Student: The target is a phasin domain-containing protein from Pseudomonadota.

Target sequence: MTDFAPVQEKLTAIMTAHTDYAKGSFEANKQYFAKLATLKTPDEAIQLTTDHMKSARETFVAEAKKIGELYKTFLHGSLTF

Starting nanobody, numbered sequentially like the target: QVQLVESGGGVVQPGRSLRLSCAASGSLSNFFLIGWYRQAPGKQRELVASINQLGGGENYADSVKGRFTISRDNSKNTMYLQMNSLKPEDTAVYYCYAFEISFGGGFPPEVYMYWGQGTQVTVSS

In silico complex, binder last:
Amino acid sequence: MTDFAPVQEKLTAIMTAHTDYAKGSFEANKQYFAKLATLKTPDEAIQLTTDHMKSARETFVAEAKKIGELYKTFLHGSLTF
Amino acid sequence: QVQLVESGGGVVQPGRSLRLSCAASGSLSNFFLIGWYRQAPGKQRELVASINQLGGGENYADSVKGRFTISRDNSKNTMYLQMNSLKPEDTAVYYCYAFEISFGGGFPPEVYMYWGQGTQVTVSS
Repeated sequence: MTDFAPVQEKLTAIMTAHTDYAKGSFEANKQYFAKLATLKTPDEAIQLTTDHMKSARETFVAEAKKIGELYKTFLHGSLTF
Repeated sequence: QVQLVESGGGVVQPGRSLRLSCAASGSLSNFFLIGWYRQAPGKQRELVASINQLGGGENYADSVKGRFTISRDNSKNTMYLQMNSLKPEDTAVYYCYAFEISFGGGFPPEVYMYWGQGTQVTVSS
């Protein structure tokens, strides 16, 4: 009897990674706008925006790499006997 | 693009008042931060007052708190700086500014900063 549990676990991990990234990005954006509403100067706003975008890029790259490894693991397991 | 034009500067005696105006060629409601900077001879440009239009309200430099009031009139696309109890140390060129962060379809967002040409305020006996 072929066991599908490893395939389901891999697909669930891929879905969870997408969902976790979306939730994290939404929360980070909320905090960014909340902080913008407290600023007094353009210099503060430029710095906050630069930091937010740098963090968002780093998070995107890290999640893309993580998700890519999950897809490689899924594909490799599907192609090997 | 917006153009900002200051007016209302001049020479006044200590203790007197002036009201600066900054007329915008477009809606001031489109900007995240608006306000006033000043620059005295030999000094760096410093913030005087600002309005955070996202939700933060009015802010003032400690040196002008209780004496200066920033305001705006949306119907005229004009902001004002009411300067009361003027002191010689308030002598400077006053600049209005408008600042926006555009998120229109782009990473990274674009930053727009607009300045007026400045108006001189001189407080002397």

Tutor: All the structures and binding effects we discuss come from calculation rather than measurement.

Student: What does L33->D/N52->L/P109->E do to the nanobody?

Tutor: It is predicted to be very harmful, leaving no reliable binding pose. In the parent, our starting design, N52 in CDR2 hydrogen-bonds to the target backbone at L36, A37 and L39, which a leucine side chain cannot do. L33 in CDR1 rests against target K40, T41 and P42, and P109 in CDR3 against M53. Charges may suit those snug sites poorly, but any of the edits could be responsible.

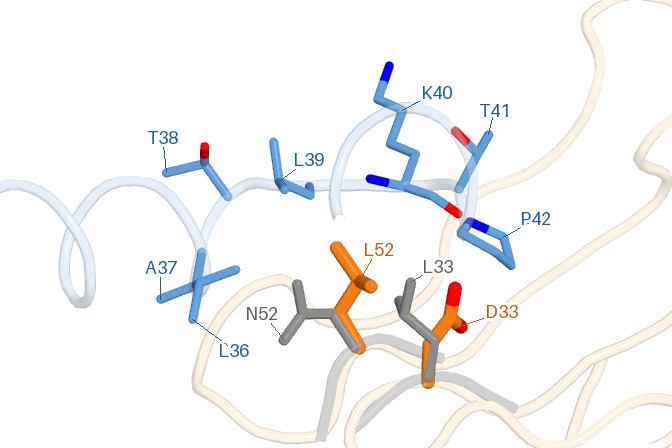
N52->L and L33->D are overlaid on the parent's pose near target L36 to P42, with old side chains gray, new ones orange and target residues blue. Here and below, any dashes link polar atoms that lie close in one sampled model; only those that persist from model to model count as bonds in the text.

Student: And L54->W/Y97->F/F99->Y?

Tutor: The calculation strongly disfavors it and cannot place it with confidence. The parent's L54 touches target L36 and A37, Y97 touches P42, and F99 sits against P42, A45 and I46. Tryptophan might crowd the first site, or a new hydroxyl might sit badly in the last, nonpolar one.

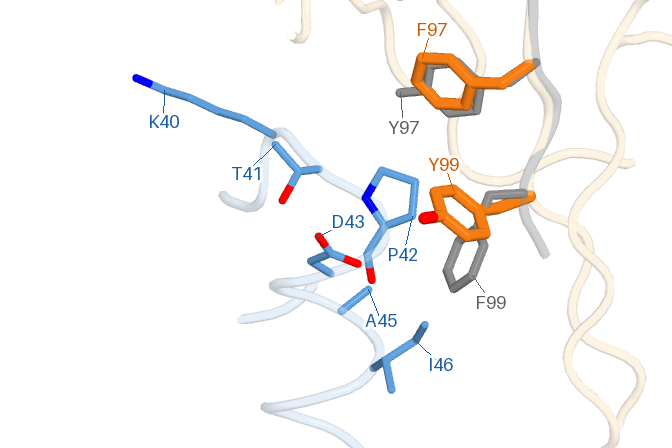
F99->Y and Y97->F are overlaid on the parent's pose near target P42, A45 and I46.

Student: What about F99->I alone?

Tutor: This is predicted to be harmful, and the pose becomes uncertain. Isoleucine is still hydrophobic, but it is smaller and branches near the backbone. I infer that covering target P42, A45 and I46 takes the shape and reach of the phenyl ring.

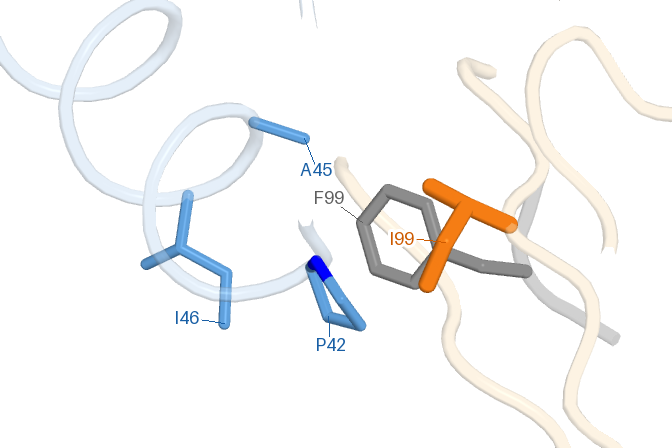
F99->I is shown with target P42, A45 and I46.

Student: How does L33->R/G55->L/F99->Y fare?

Tutor: It is heavily disfavored, with no dependable pose. It puts a positive charge near target K40, adds bulk where the binder's G55 only grazes A37, and again alters the ring at 99. Their effects cannot be separated here.

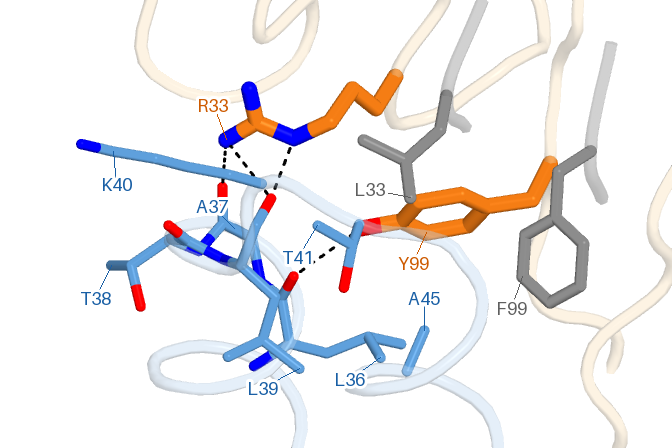
L33->R and F99->Y are shown with target L36 to T41 and A45.

Student: What happens with F32->L/Y97->D/I101->V?

Tutor: The set is predicted to be harmless, though without a gain, so the parent stays. In CDR1, L32 keeps the phenylalanine's contact with target L36 but loses A45. In CDR3, D97 gives up P42, and V101, like the isoleucine, only brushes the target. The contacts surrendered appear dispensable.

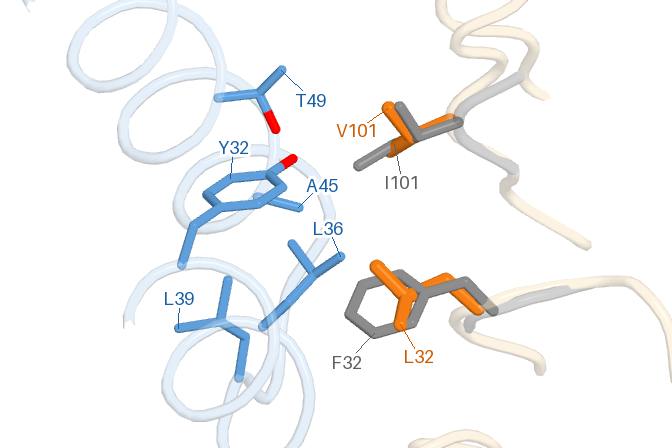
F32->L and I101->V are shown with target Y32, L36, A45 and T49.

Student: And S50->Q/G55->V/Y97->I?

Tutor: The calculation strongly disfavors this variant, and no convincing pose emerges. The parent's S50 in CDR2 hydrogen-bonds to the backbone of target K40, and glutamine may be too long to do likewise. Valine could also restrict the loop at 55. Losing Y97 seems a weaker explanation, since the previous variant manages without it.

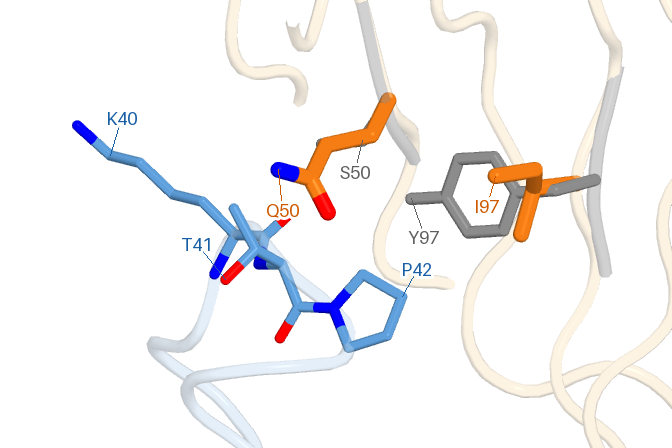
S50->Q and Y97->I are overlaid on the parent's pose near target K40, T41 and P42.

Student: What does M113->L change?

Tutor: It is predicted to be harmless, and we keep the parent. Both side chains at this CDR3 position lie against target P42, so either nonpolar shape seems adequate.

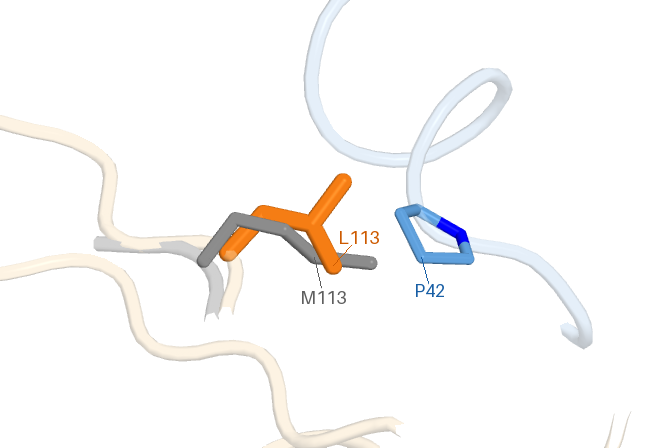
M113->L is shown with target P42.

Student: How about N52->P/G56->R/F99->Q?

Tutor: That is predicted to be very harmful, with no trustworthy pose. Proline removes N52's hydrogen-bonding amide, and glutamine replaces F99's ring with a polar group facing nonpolar target residues. Either could be costly. G56 has no stable contact to lose, though arginine might disturb its loop.

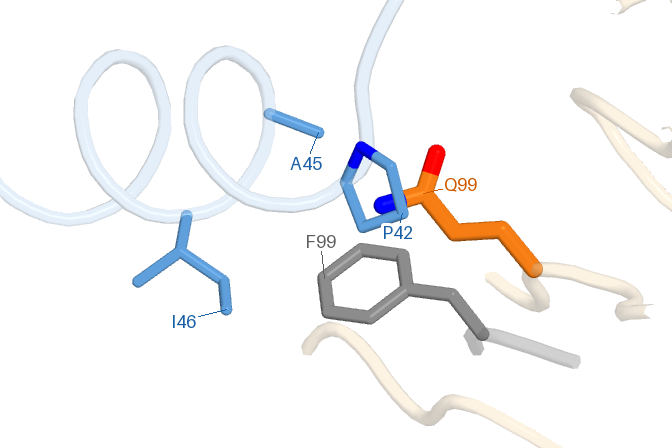
F99->Q is shown with target P42, A45 and I46.

Student: And L33->R by itself?

Tutor: It is strongly disfavored, and this edit alone makes the pose unreliable. Leucine fits against target K40, T41 and P42, whereas a long, positive side chain may crowd that loop or be repelled by the lysine. This could suffice to explain the earlier variant containing R33.

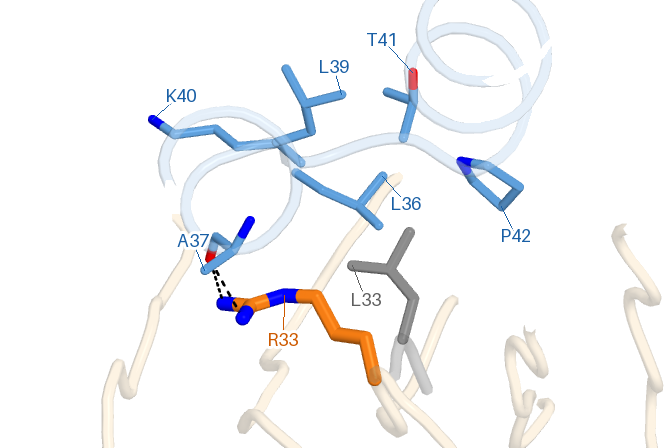
L33->R is shown with target L36, A37 and L39 to P42.

Student: What does V111->F do?

Tutor: It is predicted to be helpful, and this variant becomes the parent. Valine at this CDR3 position touches target I46, while phenylalanine reaches T49 as well. The binder's I101 also settles against L36. The larger ring probably covers helix surface that valine leaves exposed.

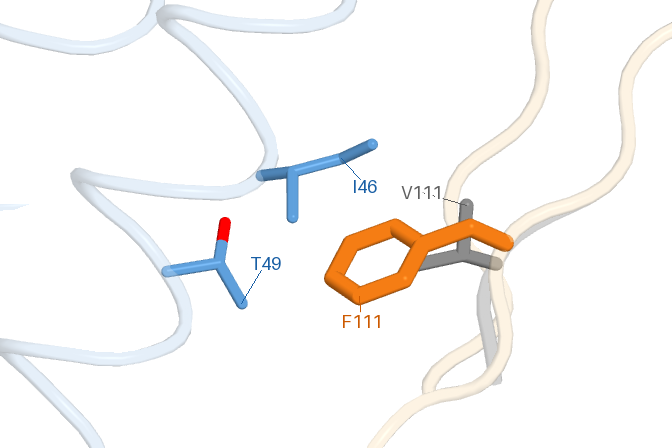
V111->F is shown with target I46 and T49.

Student: On that parent, what about L33->S/Y97->S/F103->L?

Tutor: The calculation finds it neutral, so it is not carried forward. Neither serine holds a lasting contact, and L103 in CDR3 keeps target M53 but loses Y32 and F33. The binder's F99 loses A45, while F107 gains target K54. The contacts do not explain why so much loss is tolerated. Still, at binder position 33, a small neutral residue seems easier to accommodate than arginine.

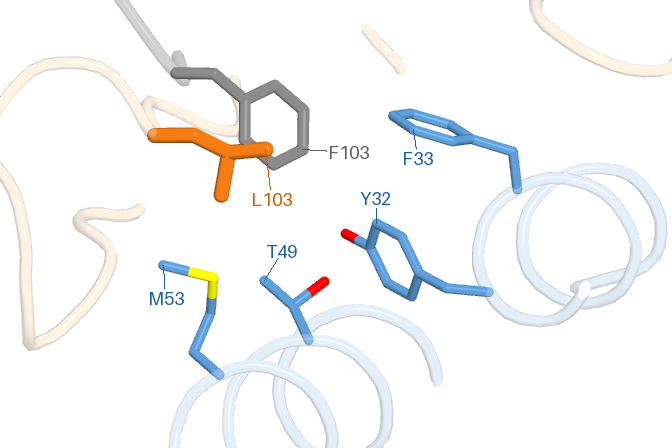
F103->L is shown with target Y32, F33, T49 and M53.

Student: And G55->S?

Tutor: This is predicted to be harmless, and the parent is unchanged. Glycine only skims target A37, whereas serine presses against it and hydrogen-bonds to its backbone. A new hydrogen bond need not bring a gain, perhaps because it replaces bonds to water.

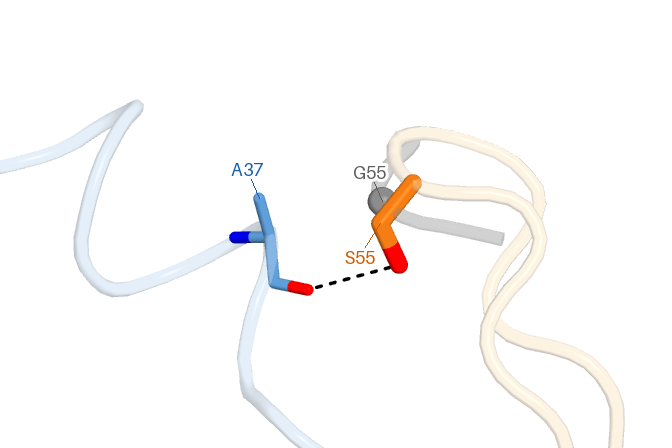
G55->S is shown with target A37.

Student: What is the effect of P109->A?

Tutor: It is neither favored nor disfavored, so proline stays. The parent's P109 lies against target T49 and M53, which alanine scarcely reaches. Neither that packing nor proline's rigidity appears essential.

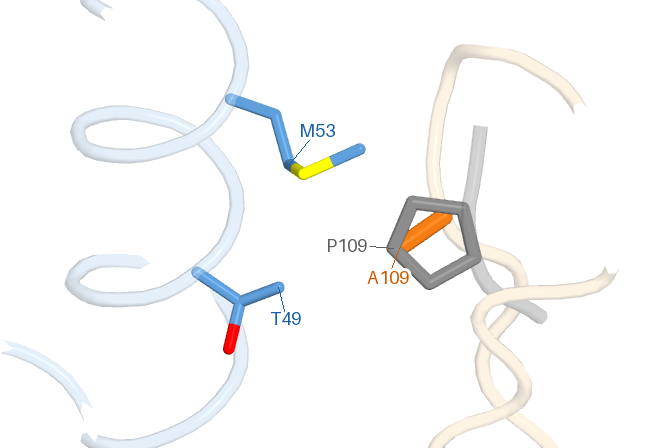
P109->A is shown with target T49 and M53.

Student: And G57->S?

Tutor: It too is predicted to be harmless and is not kept. This CDR2 position goes from no regular contact to a glancing one with target A37, suggesting that it lies at the interface's edge.

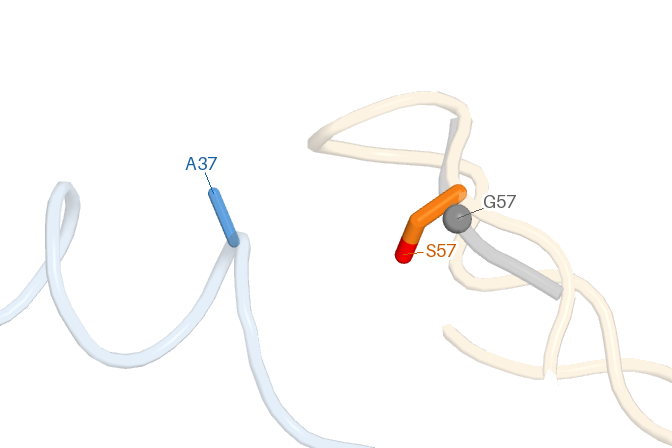
G57->S is shown with target A37.

Student: How does L33->F/E58->L/P108->S fare?

Tutor: The calculation favors it, making it the new parent. The binder's F33 retains target K40, T41 and P42 and adds L39. Positions 58 and 108 make no persistent contact before or after. Elsewhere, the binder's L54 gains target F33, and F107 shifts from M53 toward A56 and F60. The new ring may fit the target loop better, or removing proline may let CDR3 resettle, but no edit can be credited alone.

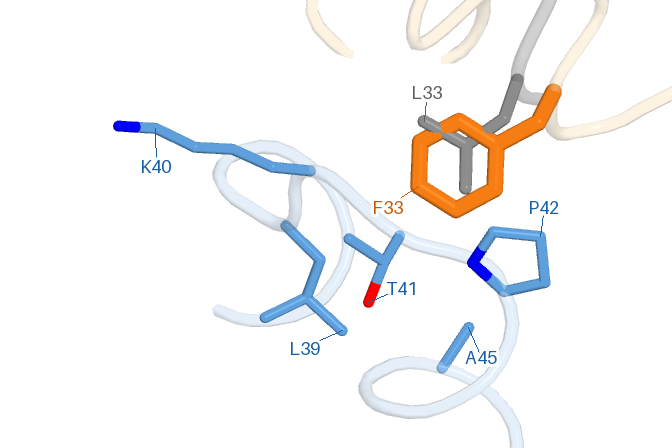
L33->F is shown with target L39 to P42 and A45.

Student: What about Y97->V/F99->I/F107->D?

Tutor: It is predicted to be very harmful, and the model finds no secure pose. F99->I is already disfavored alone in the starting design. Here aspartate also replaces a CDR3 ring lying against target A56, R57 and F60. It could in principle pair with R57, but would offer little nonpolar surface to the other two.

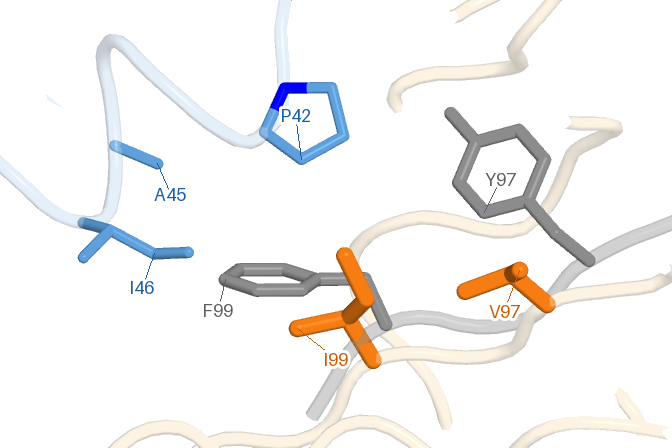
F99->I and Y97->V are shown with target P42, A45 and I46.

Student: And F32->L/L54->R/P109->A?

Tutor: This combination is predicted to be helpful and becomes the parent. L32 keeps target L36 but loses A45, and A109 loosens its contact with T49 and M53. R54 touches target F33, L36 and A37 as leucine does, presumably using its hydrocarbon stem. The backbone of binder F107 gains a hydrogen bond to R57, which may contribute. The other two edits each appear in earlier neutral variants, but that does not isolate R54 as the cause.

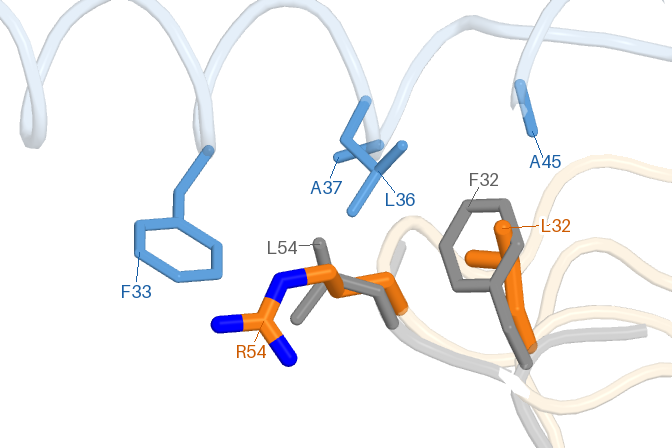
L54->R and F32->L are shown with target F33, L36, A37 and A45.

Student: What happens with G55->W/N59->E/F107->Y?

Tutor: It is disfavored, so the parent stands. W55 rests on target A37, and E59 in CDR2 adds a salt bridge to its existing contact with K40. Y107 keeps the phenylalanine's contacts and adds a hydrogen bond to Y21. The visible loss is between binder R54 and target L36. Tryptophan may displace its neighbor, or the polar groups may be costly to bury, but the contacts do not settle it.

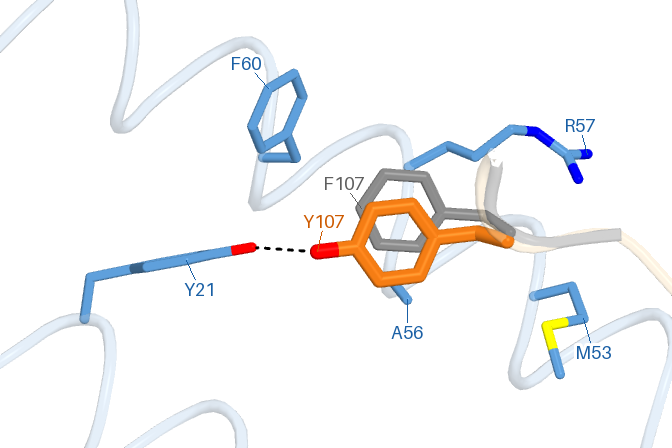
F107->Y is shown with target Y21, M53, A56, R57 and F60.

Student: And R54->L/G55->S/G105->P?

Tutor: It is predicted to be harmless, with no gain to carry forward. L54 holds target L36 and A37 but loses F33, while S55 again hydrogen-bonds to the A37 backbone. Position 105 in CDR3 stays clear of the target. Arginine therefore seems replaceable at 54, at least alongside these edits.

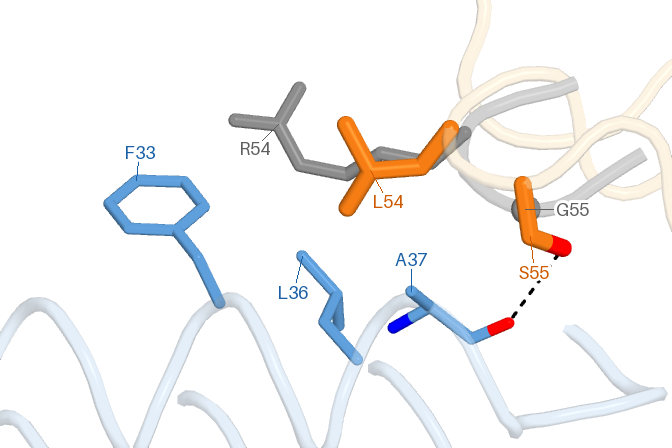
R54->L and G55->S are shown with target F33, L36 and A37.

Student: Which design comes out best overall?

Tutor: The current parent, carrying F32->L/L33->F/L54->R/E58->L/P108->S/P109->A/V111->F. The calculation favors it greatly over the start and is confident of its interface.

Its sequence is: QVQLVESGGGVVQPGRSLRLSCAASGSLSNFLFIGWYRQAPGKQRELVASINQRGGGLNYADSVKGRFTISRDNSKNTMYLQMNSLKPEDTAVYYCYAFEISFGGGFSAEFYMYWGQGTQVTVSS

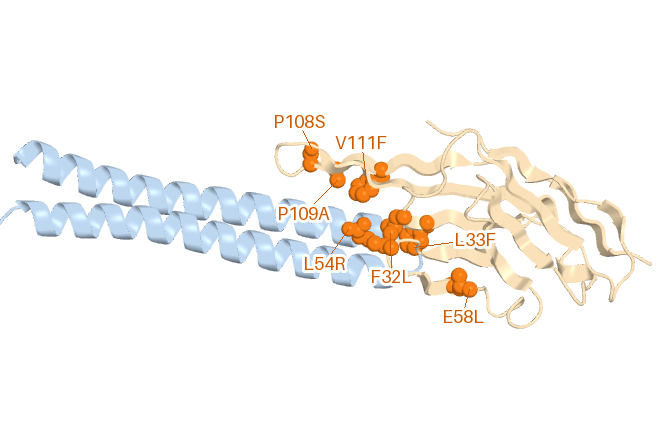
The final complex shows the target in pale blue and the binder in pale orange, with side chains that differ from the start as orange spheres.

Student: So what does this target want from a binder?

Tutor: The predictions favor broad nonpolar coverage of its helices and the loop from L39 to T41. On the binder, that means F99 against target P42, A45 and I46, and F111 against I46 and T49. These have the clearest support from single edits. The favored design also places phenylalanine at 33 against the loop, at 103 against Y32, F33 and M53, and at 107 against A56, R57 and F60, although smaller residues are tolerated at 33 and 103.

Binder N52 supplies hydrogen bonds to the target backbone at L36, A37 and L39. Both variants replacing it are disfavored, though each includes other edits. Position 54 accepts leucine or arginine against L36 and A37, and 113 accepts methionine or leucine against P42. Positions 32, 97 and 109 appear forgiving.

The predictions argue against arginine at binder position 33 and against replacing F99. More tentatively, they discourage bulky residues at 55, which appear only in disfavored combinations. Added hydrogen bonds or salt bridges do not reliably improve predicted binding, so the safer choice is a well-fitting nonpolar side chain beside an existing contact.